The target was the bacterial DUF4183 domain-containing protein.

Target sequence: MALQLMKLFVGAATAITTVPTSTKFFYVAAADTAAGATLTIDAADFLDDSGNAVTTLPALATDNSYYTVYVNGVLQMDGISTYTPGGTGVGSLAIDVPAGTDTIPAGTPIVLEIVQFAPTATTDVET

Starting minibinder sequence: SEKERVLDEIDEAIDKQIEKLEASGKYNNAKIDTLTRIKDRIRRIRNSFSLEQLRRLLRMFRKYFDEDLPDQEMFSSPEFQEFAEIAAAAQ

Here is the predicted structure of the unmutated complex.
Amino acid sequence: MALQLMKLFVGAATAITTVPTSTKFFYVAAADTAAGATLTIDAADFLDDSGNAVTTLPALATDNSYYTVYVNGVLQMDGISTYTPGGTGVGSLAIDVPAGTDTIPAGTPIVLEIVQFAPTATTDVET
Amino acid sequence: SEKERVLDEIDEAIDKQIEKLEASGKYNNAKIDTLTRIKDRIRRIRNSFSLEQLRRLLRMFRKYFDEDLPDQEMFSSPEFQEFAEIAAAAQ
Repeated sequence: MALQLMKLFVGAATAITTVPTSTKFFYVAAADTAAGATLTIDAADFLDDSGNAVTTLPALATDNSYYTVYVNGVLQMDGISTYTPGGTGVGSLAIDVPAGTDTIPAGTPIVLEIVQFAPTATTDVET
Repeated sequence: SEKERVLDEIDEAIDKQIEKLEASGKYNNAKIDTLTRIKDRIRRIRNSFSLEQLRRLLRMFRKYFDEDLPDQEMFSSPEFQEFAEIAAAAQ
């Protein structure tokens, strides 16, 4: 009689559901931002998609989120903005205006869109 | 005080990162502005932190700056979220 190493059979089936959300924040530049300067928008200076005052910019879900910045309806490259979650004095969107480019004039609409995913996995284990 | 020492170390960690960004020669003004605002906010509301909360913040800054980890990972960390919540309550 030989000792056998018992292998446990484990079957697994995983169902994944992902729920995307889109949150939009709106600002109208109050002053000109010169080329070479930075436009910094505090969390409290945004309006939400319903036109209500914003108090907090949301934390981004690790590996499950991205944000997009539009200046006067033009999508901006990733490297010129810094998004910071939080409320007044912490939360902000900072936008660099590179030297040698056009200013951002007063009256320019800025749109920040945040897309987040909340994946849910249900694993059914059969033994 | 020990709290003041940790605040000074947080300032130093942030200032070191700002110096690194300034030396890079790239468009980092938004990042530098952001870090400056965070540093100033922490100092302004310093009485709203426990010593342990400040120590967690210091460890967070050192980890992400010394390891050159992305800023967005730091901003999504539990330590940064804790800071943001404390700052919101401090108004």

All structures and effects on binding described here are a prediction model's presumably reasonable guesses, and none was measured.

## Position 76

Asparagine in place of the binder's Ser76 left predicted binding about the same. It kept the hydrogen bond to the backbone of target Leu60 and added one to Thr62, but binder Phe80 lost contact with target Pro85, perhaps offsetting the gain. The starting sequence remained the working design.

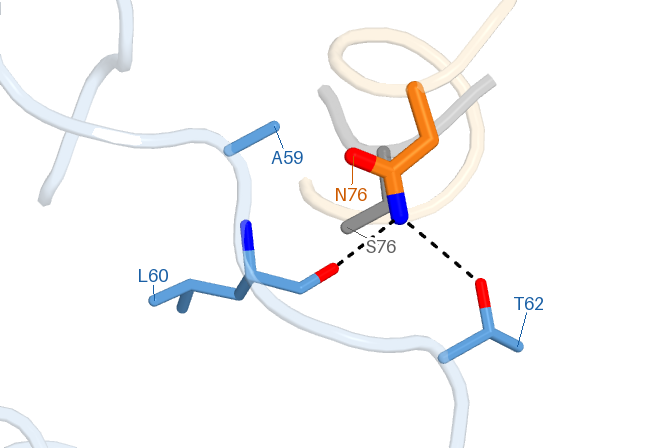
Asparagine in place of Ser76 near target Ala59, Leu60 and Thr62, with the old side chain gray, the new one orange and target residues blue. In every panel, a dashed line is a polar contact in that particular model; the text goes by what most predictions agree on, which may be fewer bonds.

## Position 37

Methionine in place of Arg37, in the binder's second helix, ranked lower and was dropped. Arginine had lain against target Thr40 and formed a salt bridge with Asp42, whereas the variant could not be placed reliably. Methionine is long but uncharged, so the missing salt bridge was a likely cause.

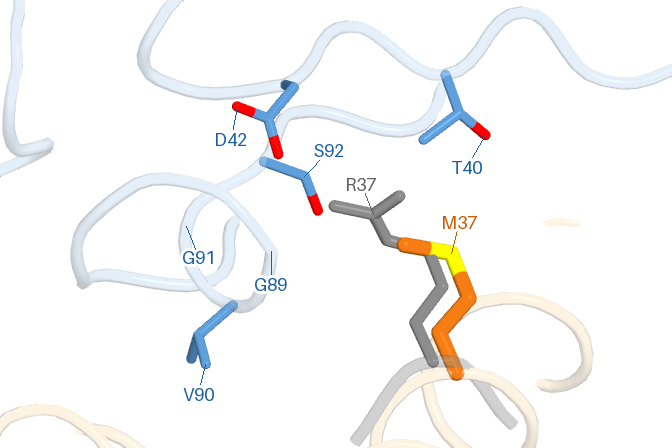
Methionine in place of Arg37, with target Thr40, Asp42 and Gly89 to Ser92.

## Positions 76 and 81

Valines in place of the binder's Ser76 and Gln81 were predicted to diminish binding and were not kept. Val76, lacking a hydroxyl, gave up the hydrogen bond to target Leu60 and only grazed that loop. Val81 lost glutamine's faint contact with target Ala59. Either substitution could have been responsible.

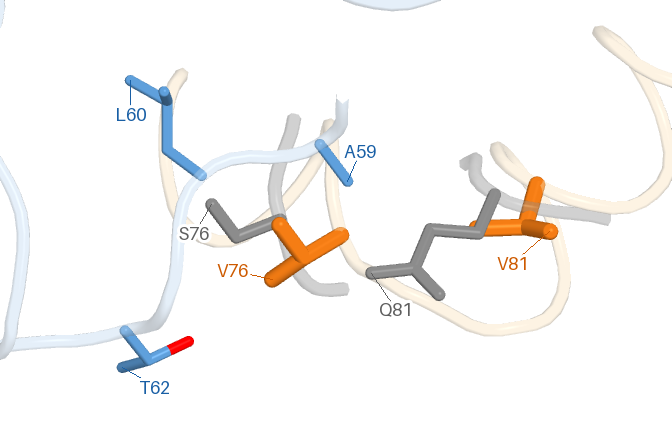
Valines in place of Ser76 and Gln81, with target Ala59, Leu60 and Thr62.

## Position 38

With leucine in place of Ile38, in the binder's second helix, predicted affinity increased, and this variant became the working design. Isoleucine had brushed target Thr84, and leucine also reached Val90. Contacts this light did not clearly explain the gain.

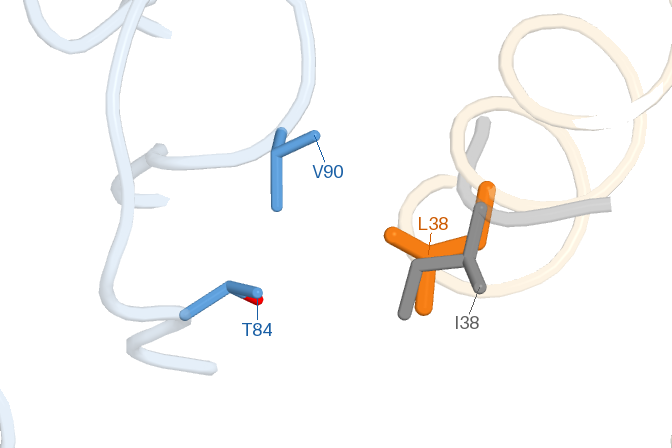
Leucine in place of Ile38, beside target Thr84 and Val90.

## Position 80

Lysine in place of Phe80, in the binder's fifth helix, ranked far lower. The ring had covered target Thr84, Pro85 and Val90, and without it the model found no dependable arrangement of the complex. Burying a charge against this largely nonpolar patch was probably costly. Phe80 stayed.

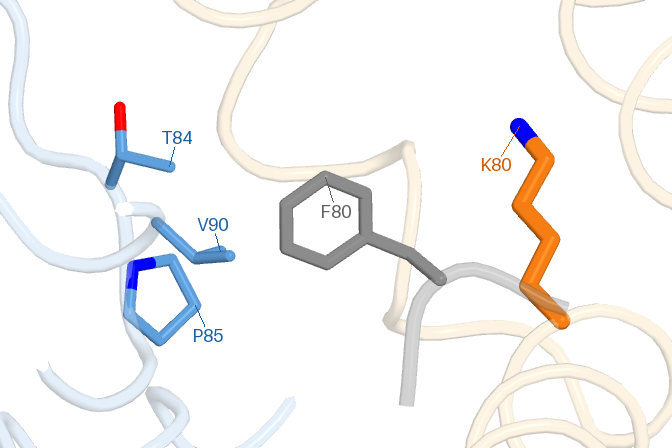
Lysine in place of Phe80, laid onto the earlier design's pose, with target Thr84, Pro85 and Val90.

## Positions 27 and 41

Leucine in place of Tyr27 and histidine in place of Arg41 made the binder more likely to bind, by the model, and both were carried forward. From a binder loop, Tyr27 had contacted target Gly36 and Asp96 to Pro98, hydrogen bonding to the backbones of Gly36 and Val97. Leucine gave up those bonds but still rested against Asp96 and Pro98. In the second helix, His41 kept arginine's contact with target Gly89 and added Val90. That nonpolar contact may have helped, although neither substitution was tested alone.

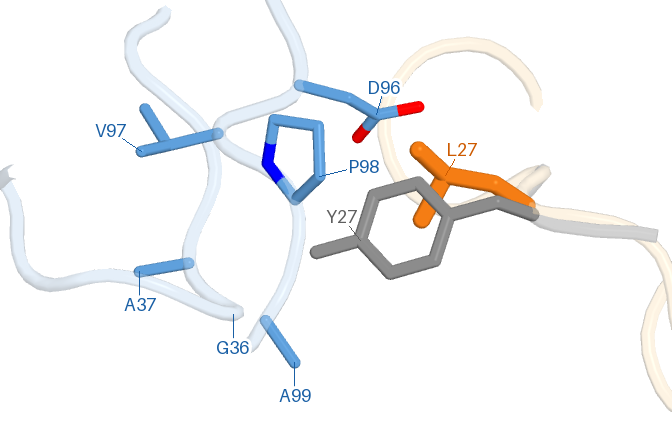
Leucine in place of Tyr27, with target Gly36, Ala37 and Asp96 to Ala99.

## Position 34

Phenylalanine in place of the binder's Thr34 was strongly disfavored by the calculation and discarded. Threonine had sat against Thr82 on a target strand, while the variant's placement was uncertain. There was probably too little room for a ring between the second helix and that strand.

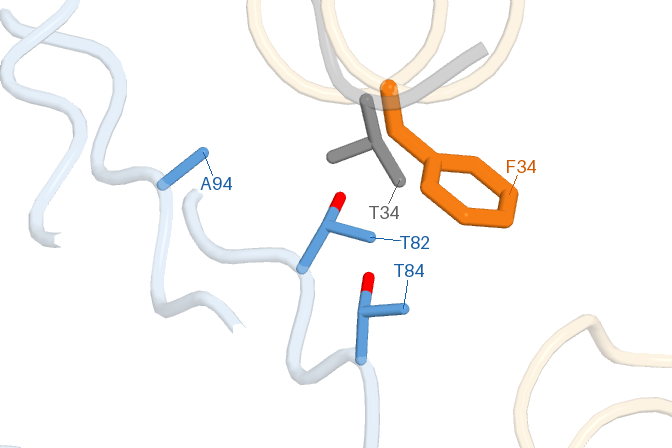
Phenylalanine in place of Thr34, with target Thr82, Thr84 and Ala94.

## Position 37 again

Valine in place of the binder's Arg37 sharply decreased predicted affinity, so arginine stayed. As with methionine, no trustworthy pose emerged. Neither residue can pair with target Asp42, and the shorter valine may also have been less able to reach Thr40.

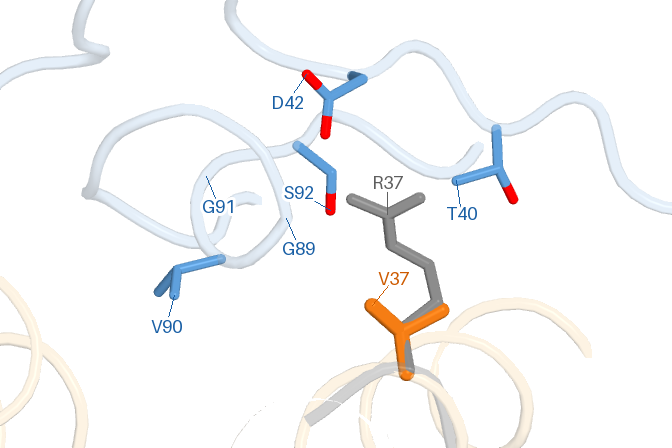
Valine in place of Arg37, with target Thr40, Asp42 and Gly89 to Ser92.

## Positions 84 and 88

A variant with valine in place of Ala84 and leucine in place of Ala88, both in the binder's fifth helix, ranked higher and became the working design. Val84 settled against target Gly86, which alanine had only skimmed, and Leu88 came within light reach of target Thr56 and Gly87. Binder Arg37 also gained a hydrogen bond to the backbone of target Gly91. Glycines leave a loop's backbone exposed, and the larger side chains plausibly covered it better, though their separate contributions were unknown.

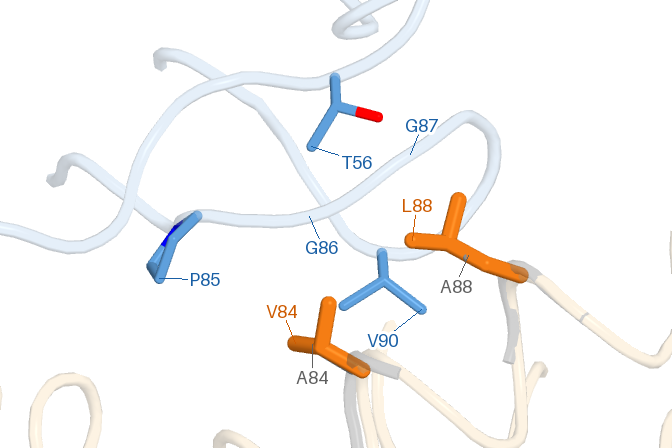
Valine in place of Ala84 and leucine in place of Ala88, with target Thr56, Gly86 and Gly87.

## Position 75

Asparagine in place of Phe75, in the binder's fourth helix, was predicted to diminish binding greatly and was set aside. The ring had spanned target Tyr83, Thr84 and Pro85. Asparagine still met Pro85 and hydrogen bonded to the Tyr83 backbone, but binder Phe80 lost target Val90. The new bond apparently could not replace broad aromatic packing.

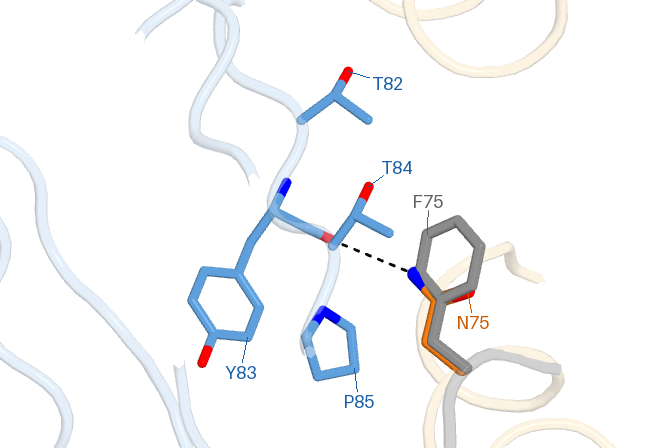
Asparagine in place of Phe75, with target Thr82 to Pro85.

## Positions 75 and 76

Alanine in place of Phe75, with glutamine in place of Ser76, left the binder far less likely to bind, by the model. Ala75 reached only target Pro85, and Gln76 leaned on target Leu60 without serine's hydrogen bond. Binder Phe80 again lost target Val90, suggesting that Phe75 helped seat that ring. Neither substitution was kept.

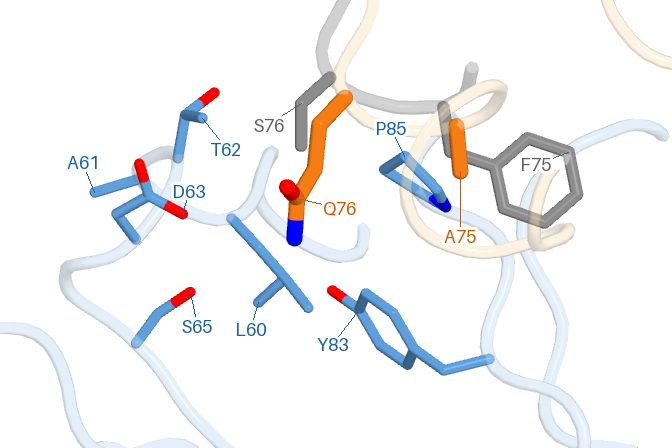
Alanine in place of Phe75 and glutamine in place of Ser76, with target Leu60, Thr62, Tyr83 and Pro85.

## Positions 24 and 38

Aspartate in place of the binder's Ser24, together with isoleucine in place of Leu38, was favored by the calculation, and both entered the working design. Position 24, in the first helix, had no lasting target contact before or after, and the restored Ile38 only grazed target Thr84. Elsewhere, binder Thr34 gained contact with target Thr84, and binder Gln81 with target Ala59, hinting at a small shift in seating. Since leucine had earlier outranked isoleucine on its own, the reversal could not be assumed to have helped.

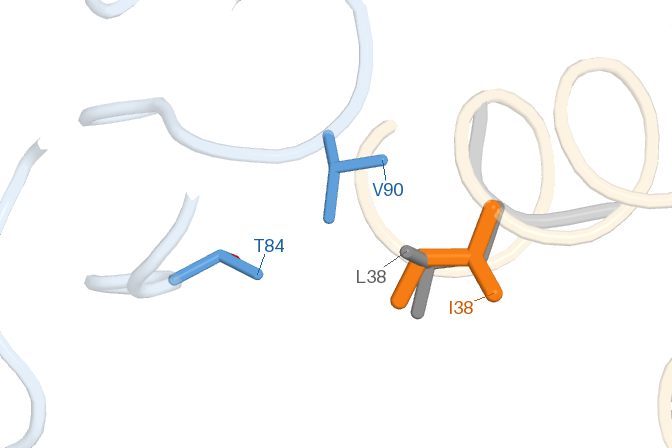
Isoleucine in place of Leu38, beside target Thr84 and Val90.

## Positions 29 and 33

Tyrosine in place of Asn29 and glycine in place of Asp33, in the binder's second helix, ranked much lower and were dropped. The backbone hydrogen bond from position 29 to target Asp96 gave way to glancing contacts, and Gly33 lost aspartate's hydrogen bond to target Thr40. Glycine may also have loosened the helix.

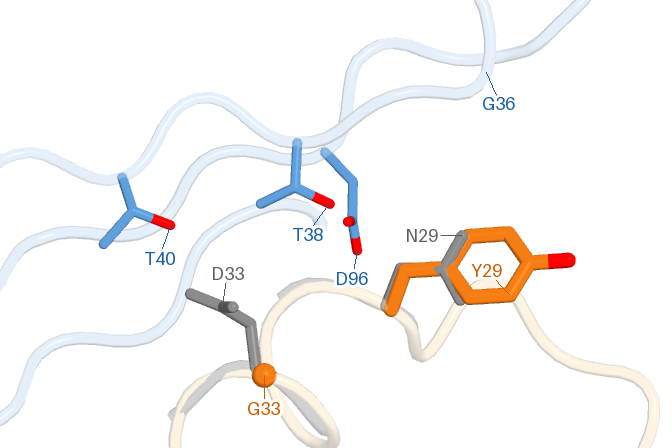
Tyrosine in place of Asn29 and glycine in place of Asp33, with target Gly36, Thr38, Thr40 and Asp96.

## Positions 28 and 37

With threonine in place of the binder's Asn28 and lysine in place of Arg37, predicted affinity decreased steeply, and neither was adopted. Position 28 stayed at the fringe of target Asp96. Lysine kept the salt bridge to target Asp42 and met Gly89, but lost Thr40 and the bond to Gly91. Binder Leu27 also left target Asp96 and Pro98, and binder Asn29 lost its bond to Asp96. Preserving the charge was thus insufficient here, though Thr28 may have shared the blame.

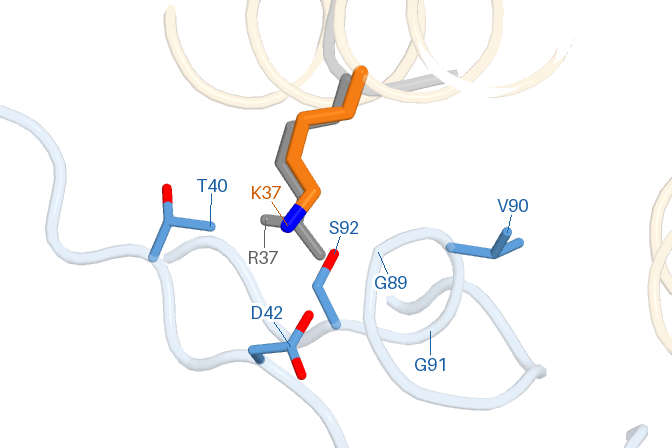
Lysine in place of Arg37, with target Thr40, Asp42 and Gly89 to Ser92.

## Positions 41 and 88

Lysine in place of the binder's His41 and histidine in place of Leu88 were disfavored by the calculation, leaving the working design unchanged. Lys41 still met target Val90 but traded contact with Gly89 for a hydrogen bond to the Thr88 backbone. His88 brushed target Thr56 and no longer reached Gly87. The new bond, probably competing with water, may have been worth less than the lost packing.

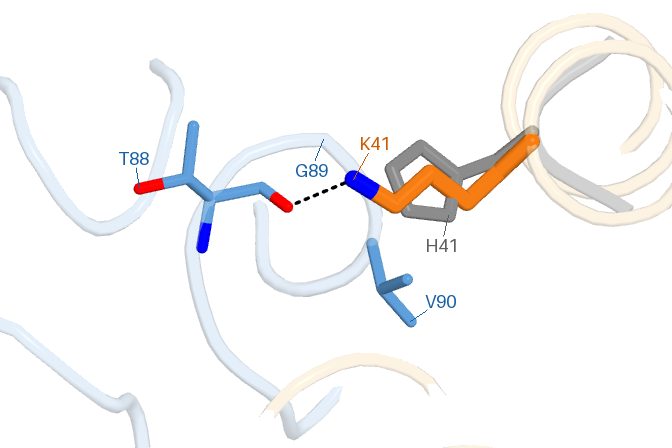
Lysine in place of His41, with target Thr88, Gly89 and Val90.

## Positions 27 and 29

Lysine in place of the binder's Leu27, paired with aspartate in place of Asn29, ranked lower and was not retained. Lys27 hydrogen bonded to the backbone of target Gly36 but lost Pro98. Asp29 lost the backbone bond to target Asp96 and put a negative charge beside that carboxylate, so repulsion plausibly contributed.

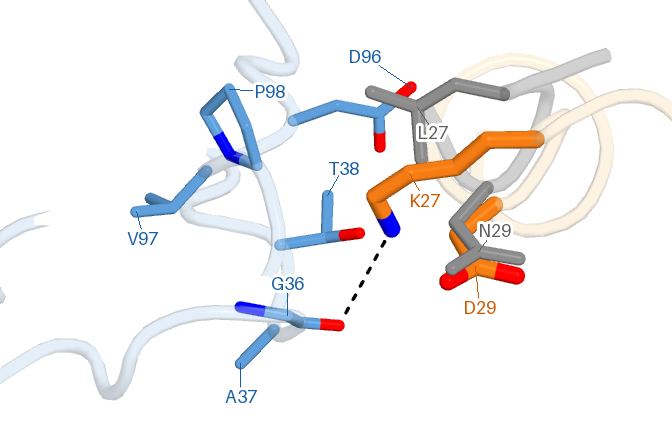
Lysine in place of Leu27 and aspartate in place of Asn29, with target Gly36, Asp96 and Pro98.

## Positions 87 and 88

Phenylalanine in place of the binder's Ala87 and tyrosine in place of Leu88 were predicted to diminish binding severely and were rejected. Phe87 lay against target Gly89 and Val90, while Tyr88 made no consistent contact. Binder Arg37 and His41 gained hydrogen bonds to the backbone of target Gly89, and Arg37 another to Ser92. However, Arg37 lost target Thr40 and Asp42, and binder Thr34 lost target Thr84. The added bulk seemed to have shifted the second helix away from more valuable partners.

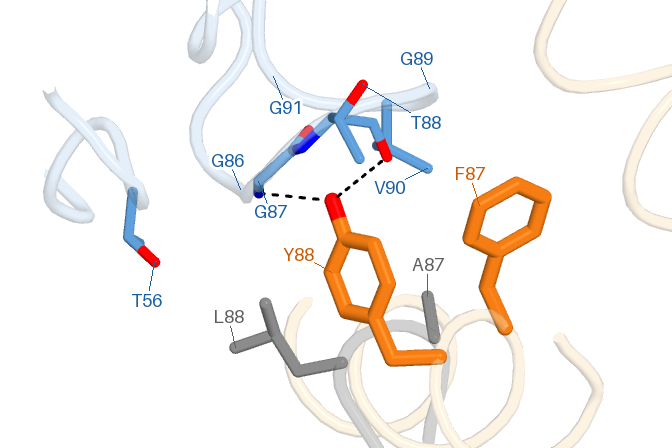
Phenylalanine in place of Ala87 and tyrosine in place of Leu88, with target Thr56 and Gly86 to Gly91.

## Positions 80 and 83

With tryptophan in place of Phe80 and valine in place of Phe83, the binder was much less likely to bind, by the model. Both phenylalanines had pressed against target Val90, with Phe80 also covering Thr84 and Pro85, and the variant had no reliable placement. Enlarging one side chain while shrinking the other probably spoiled the fit, although both remained hydrophobic. The phenylalanines stayed.

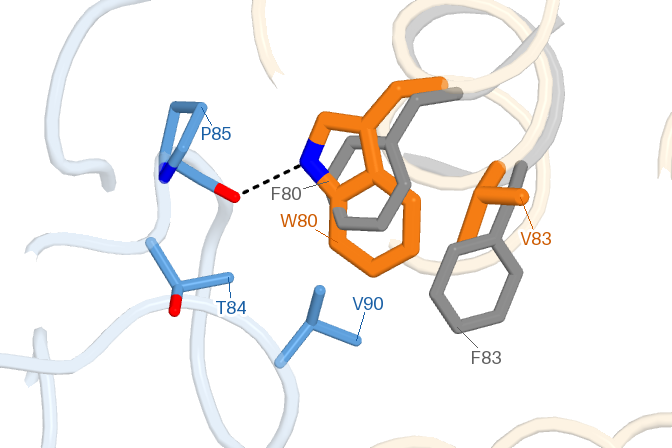
Tryptophan in place of Phe80 and valine in place of Phe83, with target Thr84, Pro85 and Val90.

## What the predictions favored

The best design was the working design that emerged from the substitutions at positions 24 and 38. It ranked far higher than the start and had a confidently predicted interface. It differed from the start by Asp24, Leu27, His41, Val84 and Leu88, with position 38 back at isoleucine.

Final sequence: SEKERVLDEIDEAIDKQIEKLEADGKLNNAKIDTLTRIKDHIRRIRNSFSLEQLRRLLRMFRKYFDEDLPDQEMFSSPEFQEFVEIALAAQ

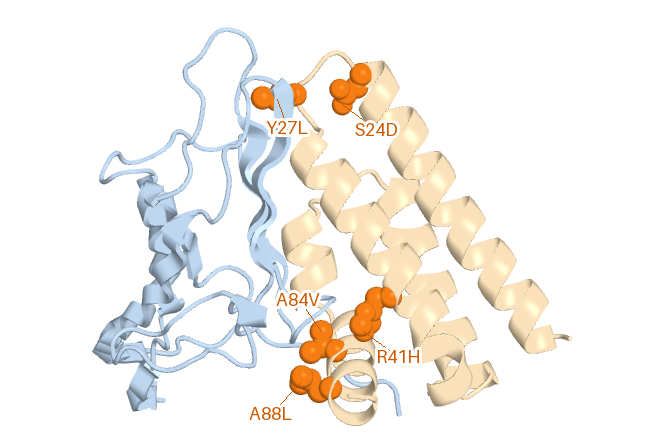
The whole final complex, with the target pale blue, the binder pale orange and the side chains that differ from the start as orange spheres.

The predictions favored nonpolar cover over the target's stretch from Tyr83 to Val90. Phenylalanines at binder positions 75, 80 and 83 supplied it, with single substitutions supporting the first two. His41, Val84 and Leu88 lined the same target loop, although each arrived as part of a pair.

Along the target's strands, the calculation preferred arginine at binder position 37, where it combined a salt bridge to Asp42, contact with Thr40 and a hydrogen bond to the nearby Gly91 backbone. It also preferred compact threonine to an aromatic ring at position 34. The best design kept binder Leu27 against target Pro98 and the small Ala30 against target Ala94. Its hydrogen bonds ran from the binder backbone at positions 29 and 30 to target Asp96, from Asp33 to target Thr40, and from Gln72 to the backbone of target Tyr83. At binder position 76, serine and asparagine served about equally as small donors to the backbone of target Leu60.

The predictions argued against polar or small replacements for the binder's interface phenylalanines and against uncharged residues at position 37. Paired substitutions also cast doubt on lysine at 37, tryptophan at 80, glycine at 33, a negative charge beside target Asp96, and large aromatics at 87 and 88. Variants that gained a hydrogen bond while giving up established packing repeatedly ranked no higher, and usually lower.